The target is a carboxypeptidase-like regulatory domain-containing protein from Paraflavitalea.

Target sequence: MIRKHALLLLMTVGILQLSWKAVTREERNSTTQQRRSQRTITGTILAAGESTPIEGVSVAVKGTKTVSGTQADGIYYIPVTEKDSILVFSHCDFDTLEVKLTAASEYNISLSRKKNQ

Starting nanobody (VHH), numbered sequentially along the chain: QVQLQESGGGSVQAGGSLRLSCVASGSISSIYLTDWYRQAPGKQRELVAGIFSDGTTNYGDFVKGRFTISRDNAKNTVYLQMDSLKPEDTAVYYCAARARLGPGKTEEYWGHGTQVTVSS

The predicted pose of the binder on its target:
């Protein structure tokens, strides 16, 4: 009876310590992996033929939940990883544009206005 | 903090060519976009061409390959080569620069303009 309780107590302490180390290592590894593989893309989005900045353009990494947007100056910042290959630029008044990523960190975009309705 | 000086305007006959220059001075490392605009009497100002610091360009729809924007970083100069000029191209041409001064802080600077006159 006492030997079974001592063994159970040792197993619960060991499990808690292993879980704490595993959680800490996983969080540290995940954070380190994300920083090494993540880069920020920036650029300016203008109305084609006008040089007018477009506020409120949705900038999305295709196939992910990563989304950013443009400010009043038309400038955006979006984090991407090495596996991300396409940015999608969309706005209710402009045609959607997909851009294939290369090694560059700056992508300047001209969006065409949708036809009048 | 940024000063822009246009030059190269003047009078030319239709079919002729001109090259405009825009020299930037001051805090020029903050410039991320330089544009040429034009304004004719009684008309709205319109984009002619723009060039980003990375060399990406944007042209007004009316240009249709007749004008070319370029940059010489060694001289801090943006050029507008205007070929096959038409009387409709008669306007004051302005250089404008957009600078990024910090997070969320942009400024726009303008030159005084240079007159281009194209006669029939």
């Amino acid at each position: 009876m006492i030997r079974k309780h001592a063994l159970l107590l040792l197993m619960t302490v060991g499990i808690l310590q292993l879980s704490w180390k595993a959680v800490t290592r996983e969080e540290r590894n995940s954070t380190t992996q994300q920083r090494r593989s993540q880069r920020t893309i920036t650029g300016t989005i203008l109305a084609a033929g006008e040089s007018t900045p477009i506020e409120g353009v949705s900038v999305a990494v295709k196939g992910t939940k990563t989304v950013s947007g443009t400010q009043a100056d038309g400038i955006y910042y979006i984090p991407v990883t090495e596996k991300d290959s396409i940015l999608v630029f969309s706005h209710c008044d402009f045609d959607t544009l997909e851009v294939k990523l290369t090694a560059a960190s700056e992508y300047n975009i001209s969006l065409s206005r949708k036809k009048n309705q | 903090q940024v000063q822009l000086q246009e030059s190269g305007g003047g009078s030319v006959q239709a079919g002729g060519s001109l090259r405009l220059s825009c020299v930037a001075s001051g805090s020029i490392s903050s410039i991320y976009l330089t544009d040429w605009y034009r304004q004719a009497p009684g008309k709205q100002r319109e984009l002619v061409a723009g060039i980003f610091s990375d060399g990406t360009t944007n042209y007004g729809d009316f240009v249709k390959g007749r004008f070319t924007i370029s940059r010489d970083n060694a001289k801090n100069t943006v050029y507008l080569q205007m070929d096959s000029l038409k009387p409709e191209d008669t306007a004051v041409y302005y250089c404008a620069a957009r600078a990024r001064l910090g997070p969320g802080k942009t400024e726009e600077y303008w030159g005084h303009g240079t007159q281009v006159t194209v006669s029939s």

None of these binders has been made or assayed; all structures and binding effects are predictions.

## Trial 1: Positions 32 and 33

The binder takes proline in place of both Tyr32 and Leu33 in CDR1. Tyr32 rests against the target's Thr44 and Ile75, while Leu33 grazes its Leu46 and Ser51.

Predicted binding is greatly reduced, and the starting design remains the baseline. No reliable binding geometry emerges. Proline restricts the backbone and removes its amide hydrogen, so the pair may distort the loop.

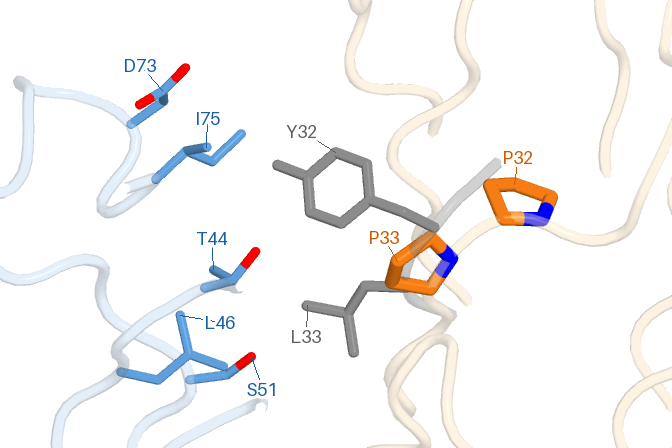
Prolines in place of Tyr32 and Leu33, overlaid on the baseline pose near target Thr44, Leu46, Ser51 and Ile75, with old side chains gray, new ones orange and target residues blue. Throughout, dashed lines are the polar contacts of just the one model drawn; the discussion ignores those that don't recur across predictions.

## Trial 2: Positions 32 and 52

Serine goes in place of both Tyr32 and Phe52. The CDR2 phenylalanine covers target Thr44, Leu46 and Asn108, sharing Thr44 with the tyrosine.

The modelled interface deteriorates sharply, and the binder cannot be placed with confidence. Small polar side chains probably cannot replace the aromatic packing, though the two losses cannot be separated.

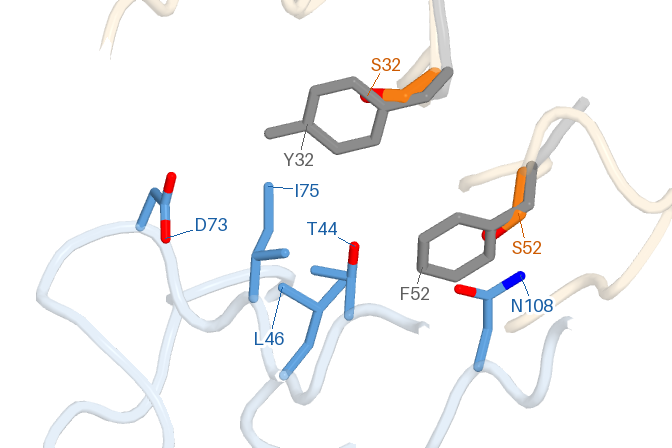
Serines in place of Tyr32 and Phe52, overlaid on the baseline pose near target Thr44, Leu46, Ile75 and Asn108.

## Trial 3: Positions 54 and 104

The edits are threonine in place of Asp54 in CDR2 and serine in place of Gly104 in CDR3. Asp54 hydrogen-bonds to target Asn108 but lies near the like charge of target Glu106. Gly104 has no steady partner.

Predicted binding is essentially unchanged, and neither edit is kept. Thr54 bonds to Asn108 and packs against Glu106, while Ser104 brushes target Gln71 and Asp73. Relief of charge repulsion may be offset by packing lost at binder Thr56 and Thr106.

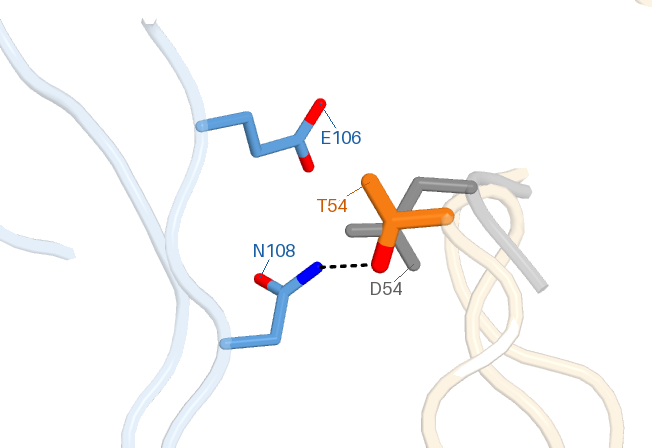
Threonine in place of Asp54, beside target Glu106 and Asn108.

## Trial 4: Position 52

Glutamine in place of Phe52 exchanges the ring lying on target Thr44, Leu46 and Asn108 for a flexible amide.

This edit is predicted to be very harmful, and no dependable pose remains. Since it stands alone, it suggests that these strand residues need a hydrophobic partner.

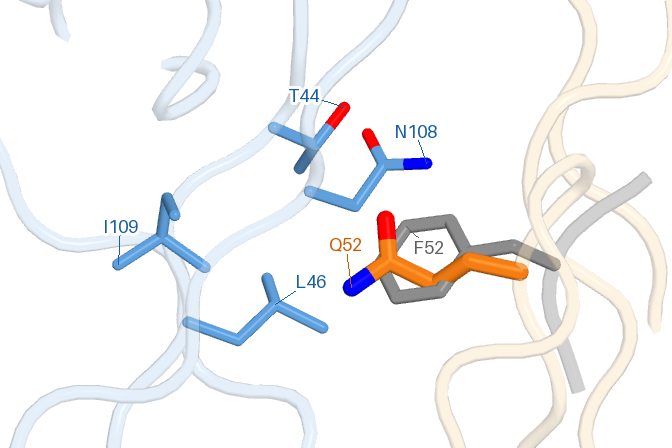
Glutamine in place of Phe52, with target Thr44, Leu46 and Asn108.

## Trial 5: Position 35

The binder receives asparagine in place of Asp35, a CDR1 residue hydrogen-bonded to Ser51 in a target loop.

Predicted binding is reduced, and the baseline stands. Asn35 still bonds to Ser51, so the contacts do not explain the loss. A charged carboxylate may simply be the stronger acceptor.

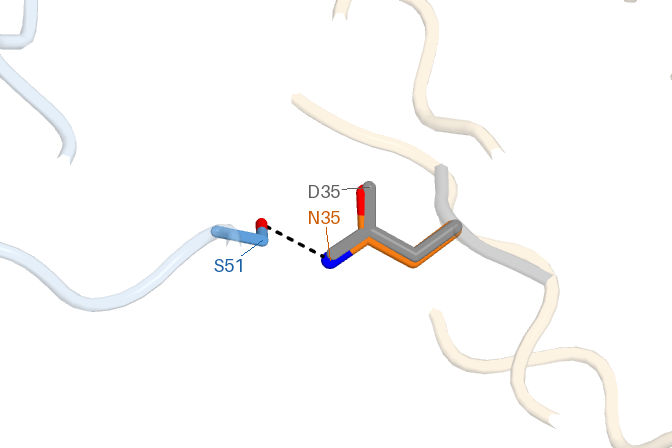
Asparagine in place of Asp35, beside target Ser51.

## Trial 6: Position 104

Arginine in place of Gly104 puts a long, positive side chain at a position with no regular target contact.

The modelled interface improves, and this design becomes the baseline. Arg104 lies against target Gln71, Asp73, Ile75 and Tyr77, forming a salt bridge with Asp73 and a hydrogen bond to the Ile75 backbone. Filling this patch probably explains the gain. Elsewhere, binder Arg100 gains a hydrogen bond to target Thr44 and a salt bridge to target Glu106, while binder Asp54 loses both its bond to Asn108 and its closeness to Glu106.

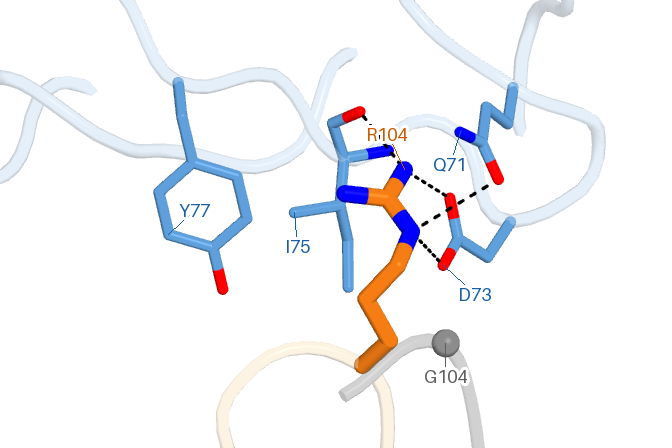
Arginine in place of Gly104, with target Gln71, Asp73, Ile75 and Tyr77.

## Trial 7: Positions 56 and 104

Glutamine goes in place of Thr56, a CDR2 residue now without a steady contact, and histidine in place of Arg104, the salt-bridge partner of target Asp73.

The pair is predicted to strengthen binding, and both edits enter the baseline. His104 covers the same patch as arginine and hydrogen-bonds to target Gln71 and Asp73. Gln56 only skims target Asn108, but binder Asp54 now bonds to that residue's side chain and backbone. The salt bridge at 104 thus appears dispensable, although neither edit can be credited alone.

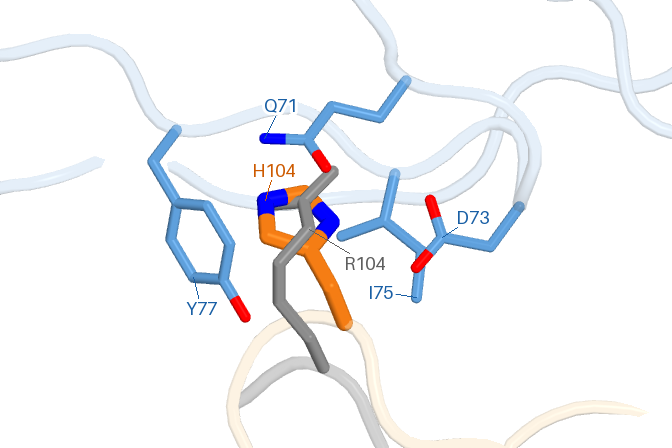
Histidine in place of Arg104, with target Gln71, Asp73, Ile75 and Tyr77.

## Trial 8: Positions 32 and 52

This trial puts valine in place of Tyr32, which touches target Thr44, and leucine in place of Phe52, which touches target Leu46 and Asn108.

Predicted binding falls steeply. Val32 hardly reaches the target, and Leu52 keeps Asn108 but loses Leu46. Binder Arg98 and Arg100 also lose hydrogen bonds, though others form. Hydrophobicity without an aromatic ring's breadth may be insufficient at one or both positions.

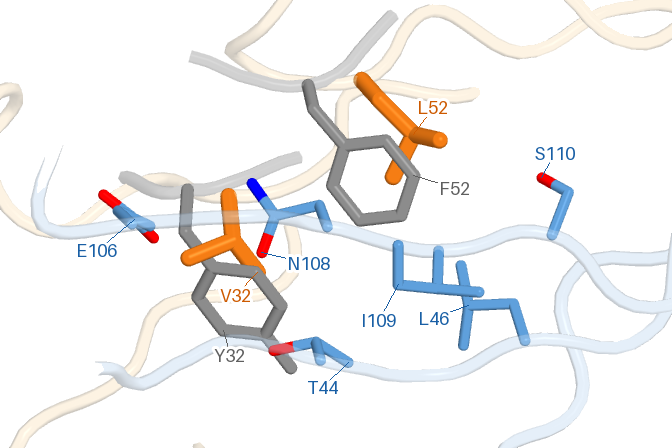
Valine in place of Tyr32 and leucine in place of Phe52, near target Thr44, Leu46, Glu106 and Asn108.

## Trial 9: Position 104

Glutamine stands in place of His104, whose ring bonds to target Gln71 and Asp73 and leans on target Ile75 and Tyr77.

The edit is predicted to weaken binding greatly. Gln104 makes only glancing contact with Gln71 and Asp73, and binder Arg100 loses its salt bridge. Glutamine can form hydrogen bonds too, but probably lacks the broad, flat packing surface of histidine or arginine.

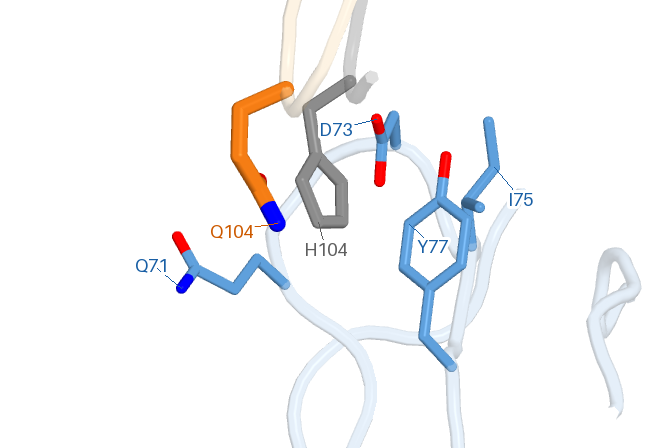
Glutamine in place of His104, with target Gln71, Asp73, Ile75 and Tyr77.

## Trial 10: Positions 59 and 98

The binder takes valine in place of Tyr59 in CDR2 and lysine in place of Arg98 in CDR3. Tyr59 grazes target Gly49, while Arg98 hydrogen-bonds to the backbone and side chain of target Ser51.

The modelled interface deteriorates markedly. Val59 still grazes Gly49, but Lys98 forms no bond to Ser51. Because lysine preserves the charge, the likely cause is the loss of arginine's spread of hydrogen-bond donors, though valine may contribute.

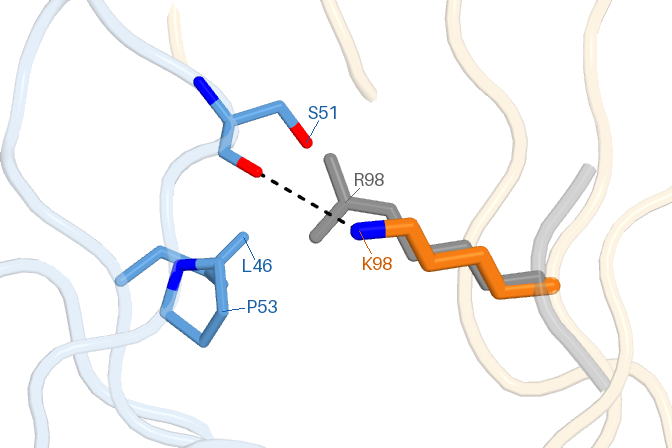
Lysine in place of Arg98, near target Leu46, Ser51 and Pro53.

## Trial 11: Positions 52 and 103

Aspartate goes in place of Phe52, which lies on target Leu46 and Asn108, and histidine in place of Pro103, a CDR3 residue just touching target Tyr77.

Together they are predicted to be very harmful, leaving no credible pose. Burying a carboxylate beside Leu46 would be costly, and removing proline may also loosen CDR3.

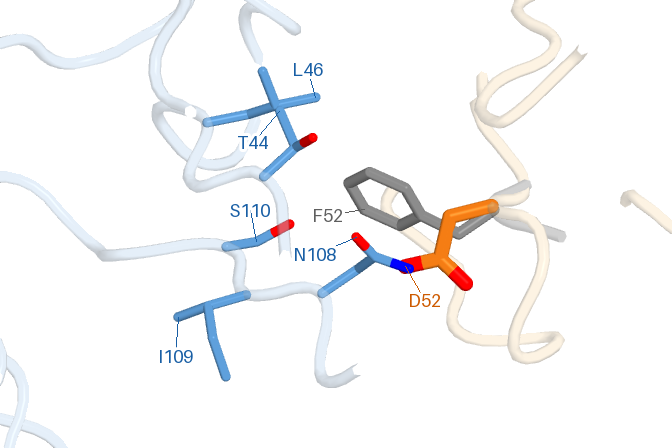
Aspartate in place of Phe52, overlaid on the baseline pose near target Thr44, Leu46 and Asn108.

## Trial 12: Positions 54 and 100

The edits are serine in place of Asp54 and leucine in place of Arg100 in CDR3. Asp54 bonds to target Asn108. Arg100 bonds to the target's Thr44, rests on its Ile75 and pairs with its Glu106.

Predicted binding is improved, and both edits join the baseline. Ser54 retains a hydrogen bond to Asn108, while Leu100 only brushes target Ile75 and Tyr77. Binder Gln56 now packs against Asn108 and bonds to its backbone, although binder Tyr32, Leu47 and Asn58 lose some packing. The edited residues' own contacts do not explain the gain. Removing an acid near Glu106 and seating Gln56 more closely may both help.

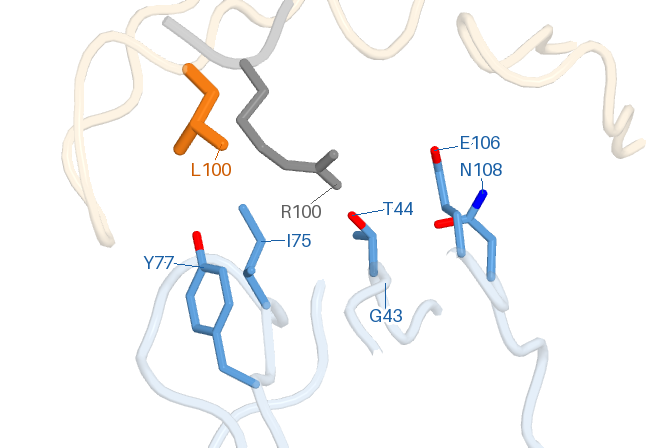
Leucine in place of Arg100, near target Thr44, Ile75, Tyr77 and Glu106.

## Trial 13: Positions 56 and 104

Threonine returns in place of Gln56, now hydrogen-bonded to target Asn108, and aspartate goes in place of His104, which covers the patch around target Asp73.

A large reduction in predicted binding follows. Both new residues scarcely meet their partners. Threonine is probably too short to reproduce glutamine's bonds, and Asp104 may be repelled by Asp73.

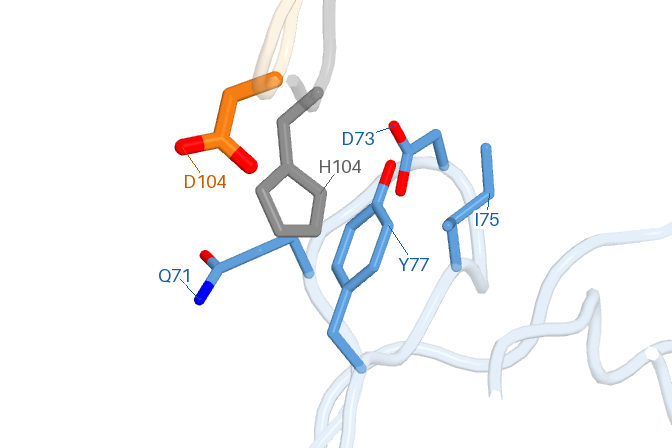
Aspartate in place of His104, with target Gln71, Asp73, Ile75 and Tyr77.

## Trial 14: Positions 52 and 98

Serine in place of Phe52 accompanies leucine in place of Arg98. The ring contacts target Thr44, Leu46 and Asn108, and the arginine bonds to and rests against target Ser51.

The modelled interface deteriorates severely, with no trustworthy placement of the binder. Lost aromatic packing and lost hydrogen-bond donors are both plausible causes.

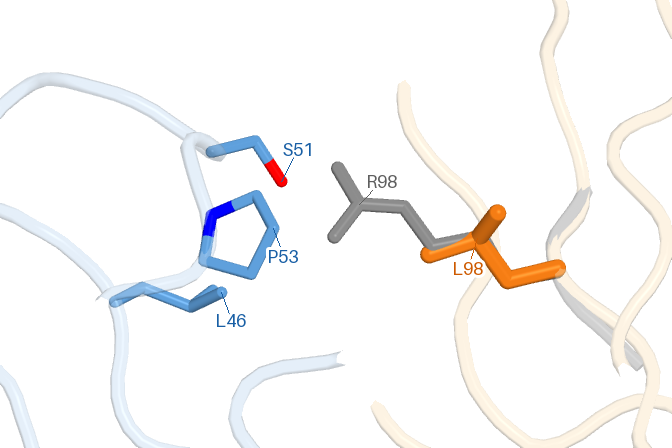
Leucine in place of Arg98, overlaid on the baseline pose near target Leu46, Ser51 and Pro53.

## Trial 15: Positions 35 and 98

Phenylalanine goes in place of both Asp35 and Arg98, the binder's hydrogen-bond partners for target Ser51.

These edits are predicted to weaken binding greatly, and no convincing complex results. The rings cannot replace the bonds to serine and may crowd its loop.

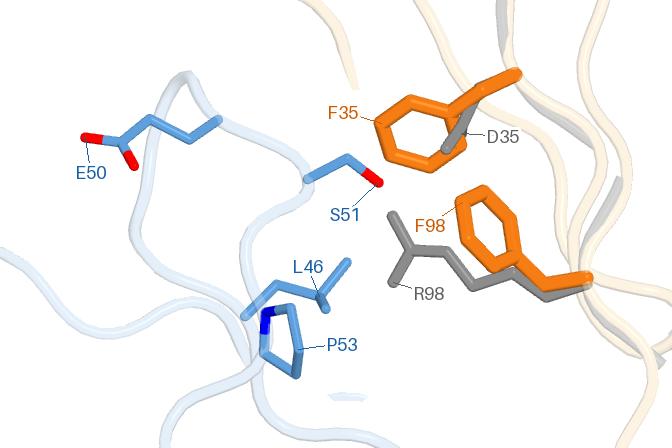
Phenylalanines in place of Asp35 and Arg98, overlaid on the baseline pose near target Leu46, Glu50, Ser51 and Pro53.

## Trial 16: Position 52

Tryptophan in place of Phe52 enlarges the ring that meets target Thr44, Leu46 and Asn108.

The edit is predicted to be harmful and is not kept. Trp52 stays against Leu46 and Asn108 but loses Thr44. An aromatic ring seems to preserve the pose, while this larger one probably fits less well.

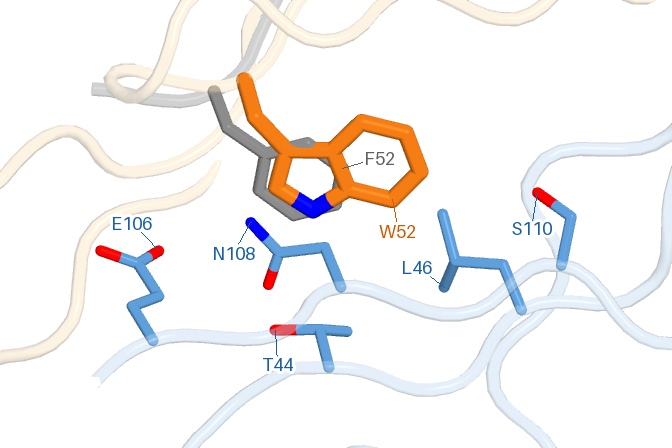
Tryptophan in place of Phe52, with target Thr44, Leu46 and Asn108.

## Trial 17: Position 98

The binder receives tyrosine in place of Arg98, which holds the backbone and hydroxyl of target Ser51.

Predicted binding is greatly reduced, and the binder's position becomes uncertain. This lone edit points to the importance of arginine, whose bonding geometry a rigid phenol probably cannot match.

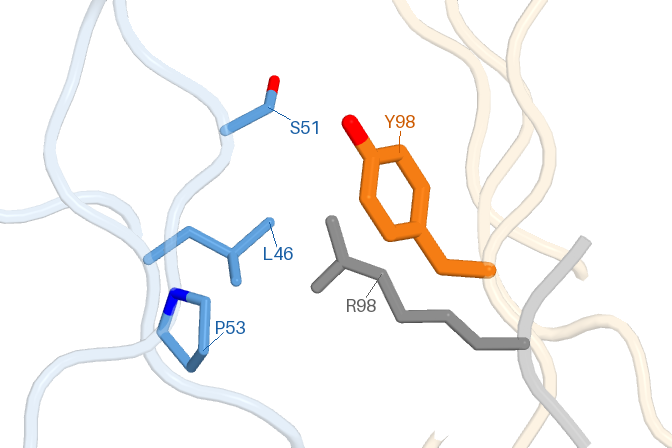
Tyrosine in place of Arg98, near target Leu46, Ser51 and Pro53.

## What the predictions favor

The best design is that of trial 12, with predicted binding greatly improved over the start. It carries serine in place of Asp54, glutamine in place of Thr56, leucine in place of Arg100 and histidine in place of Gly104.

Final sequence: QVQLQESGGGSVQAGGSLRLSCVASGSISSIYLTDWYRQAPGKQRELVAGIFSSGQTNYGDFVKGRFTISRDNAKNTVYLQMDSLKPEDTAVYYCAARALLGPHKTEEYWGHGTQVTVSS

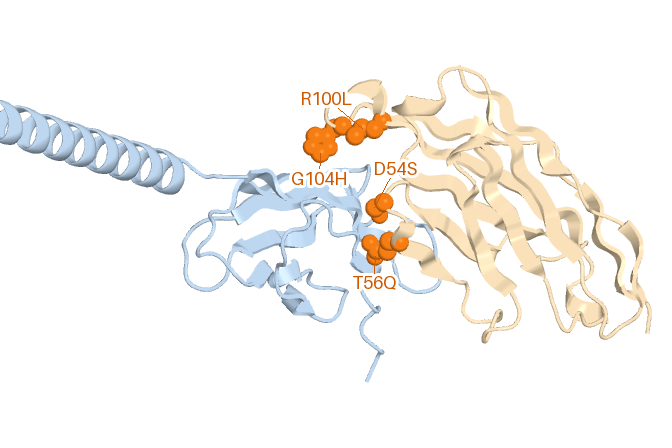
The whole final complex, with the target pale blue, the binder pale orange and side chains that differ from the start as orange spheres.

The confidently modelled interface rests on three target regions. At the Ser51 loop, the predictions favor binder Asp35 and Arg98 as hydrogen-bond partners, with framework Leu47 packed alongside. Over the strand residues Thr44, Leu46 and Asn108, they favor phenylalanine at binder position 52, with neutral, polar Ser54 and Gln56 bonding to Asn108. At the patch from Gln71 to Tyr77, they favor a flat hydrogen-bond donor at binder position 104, either histidine or arginine. The binder's Ser54, Gln56 and Leu100 are supported only by paired edits.

The predictions argue against nonaromatic or oversized residues at binder position 52, glutamine or aspartate at 104, and paired prolines in CDR1. They also discourage replacing Asp35 or Arg98, even with close chemical relatives.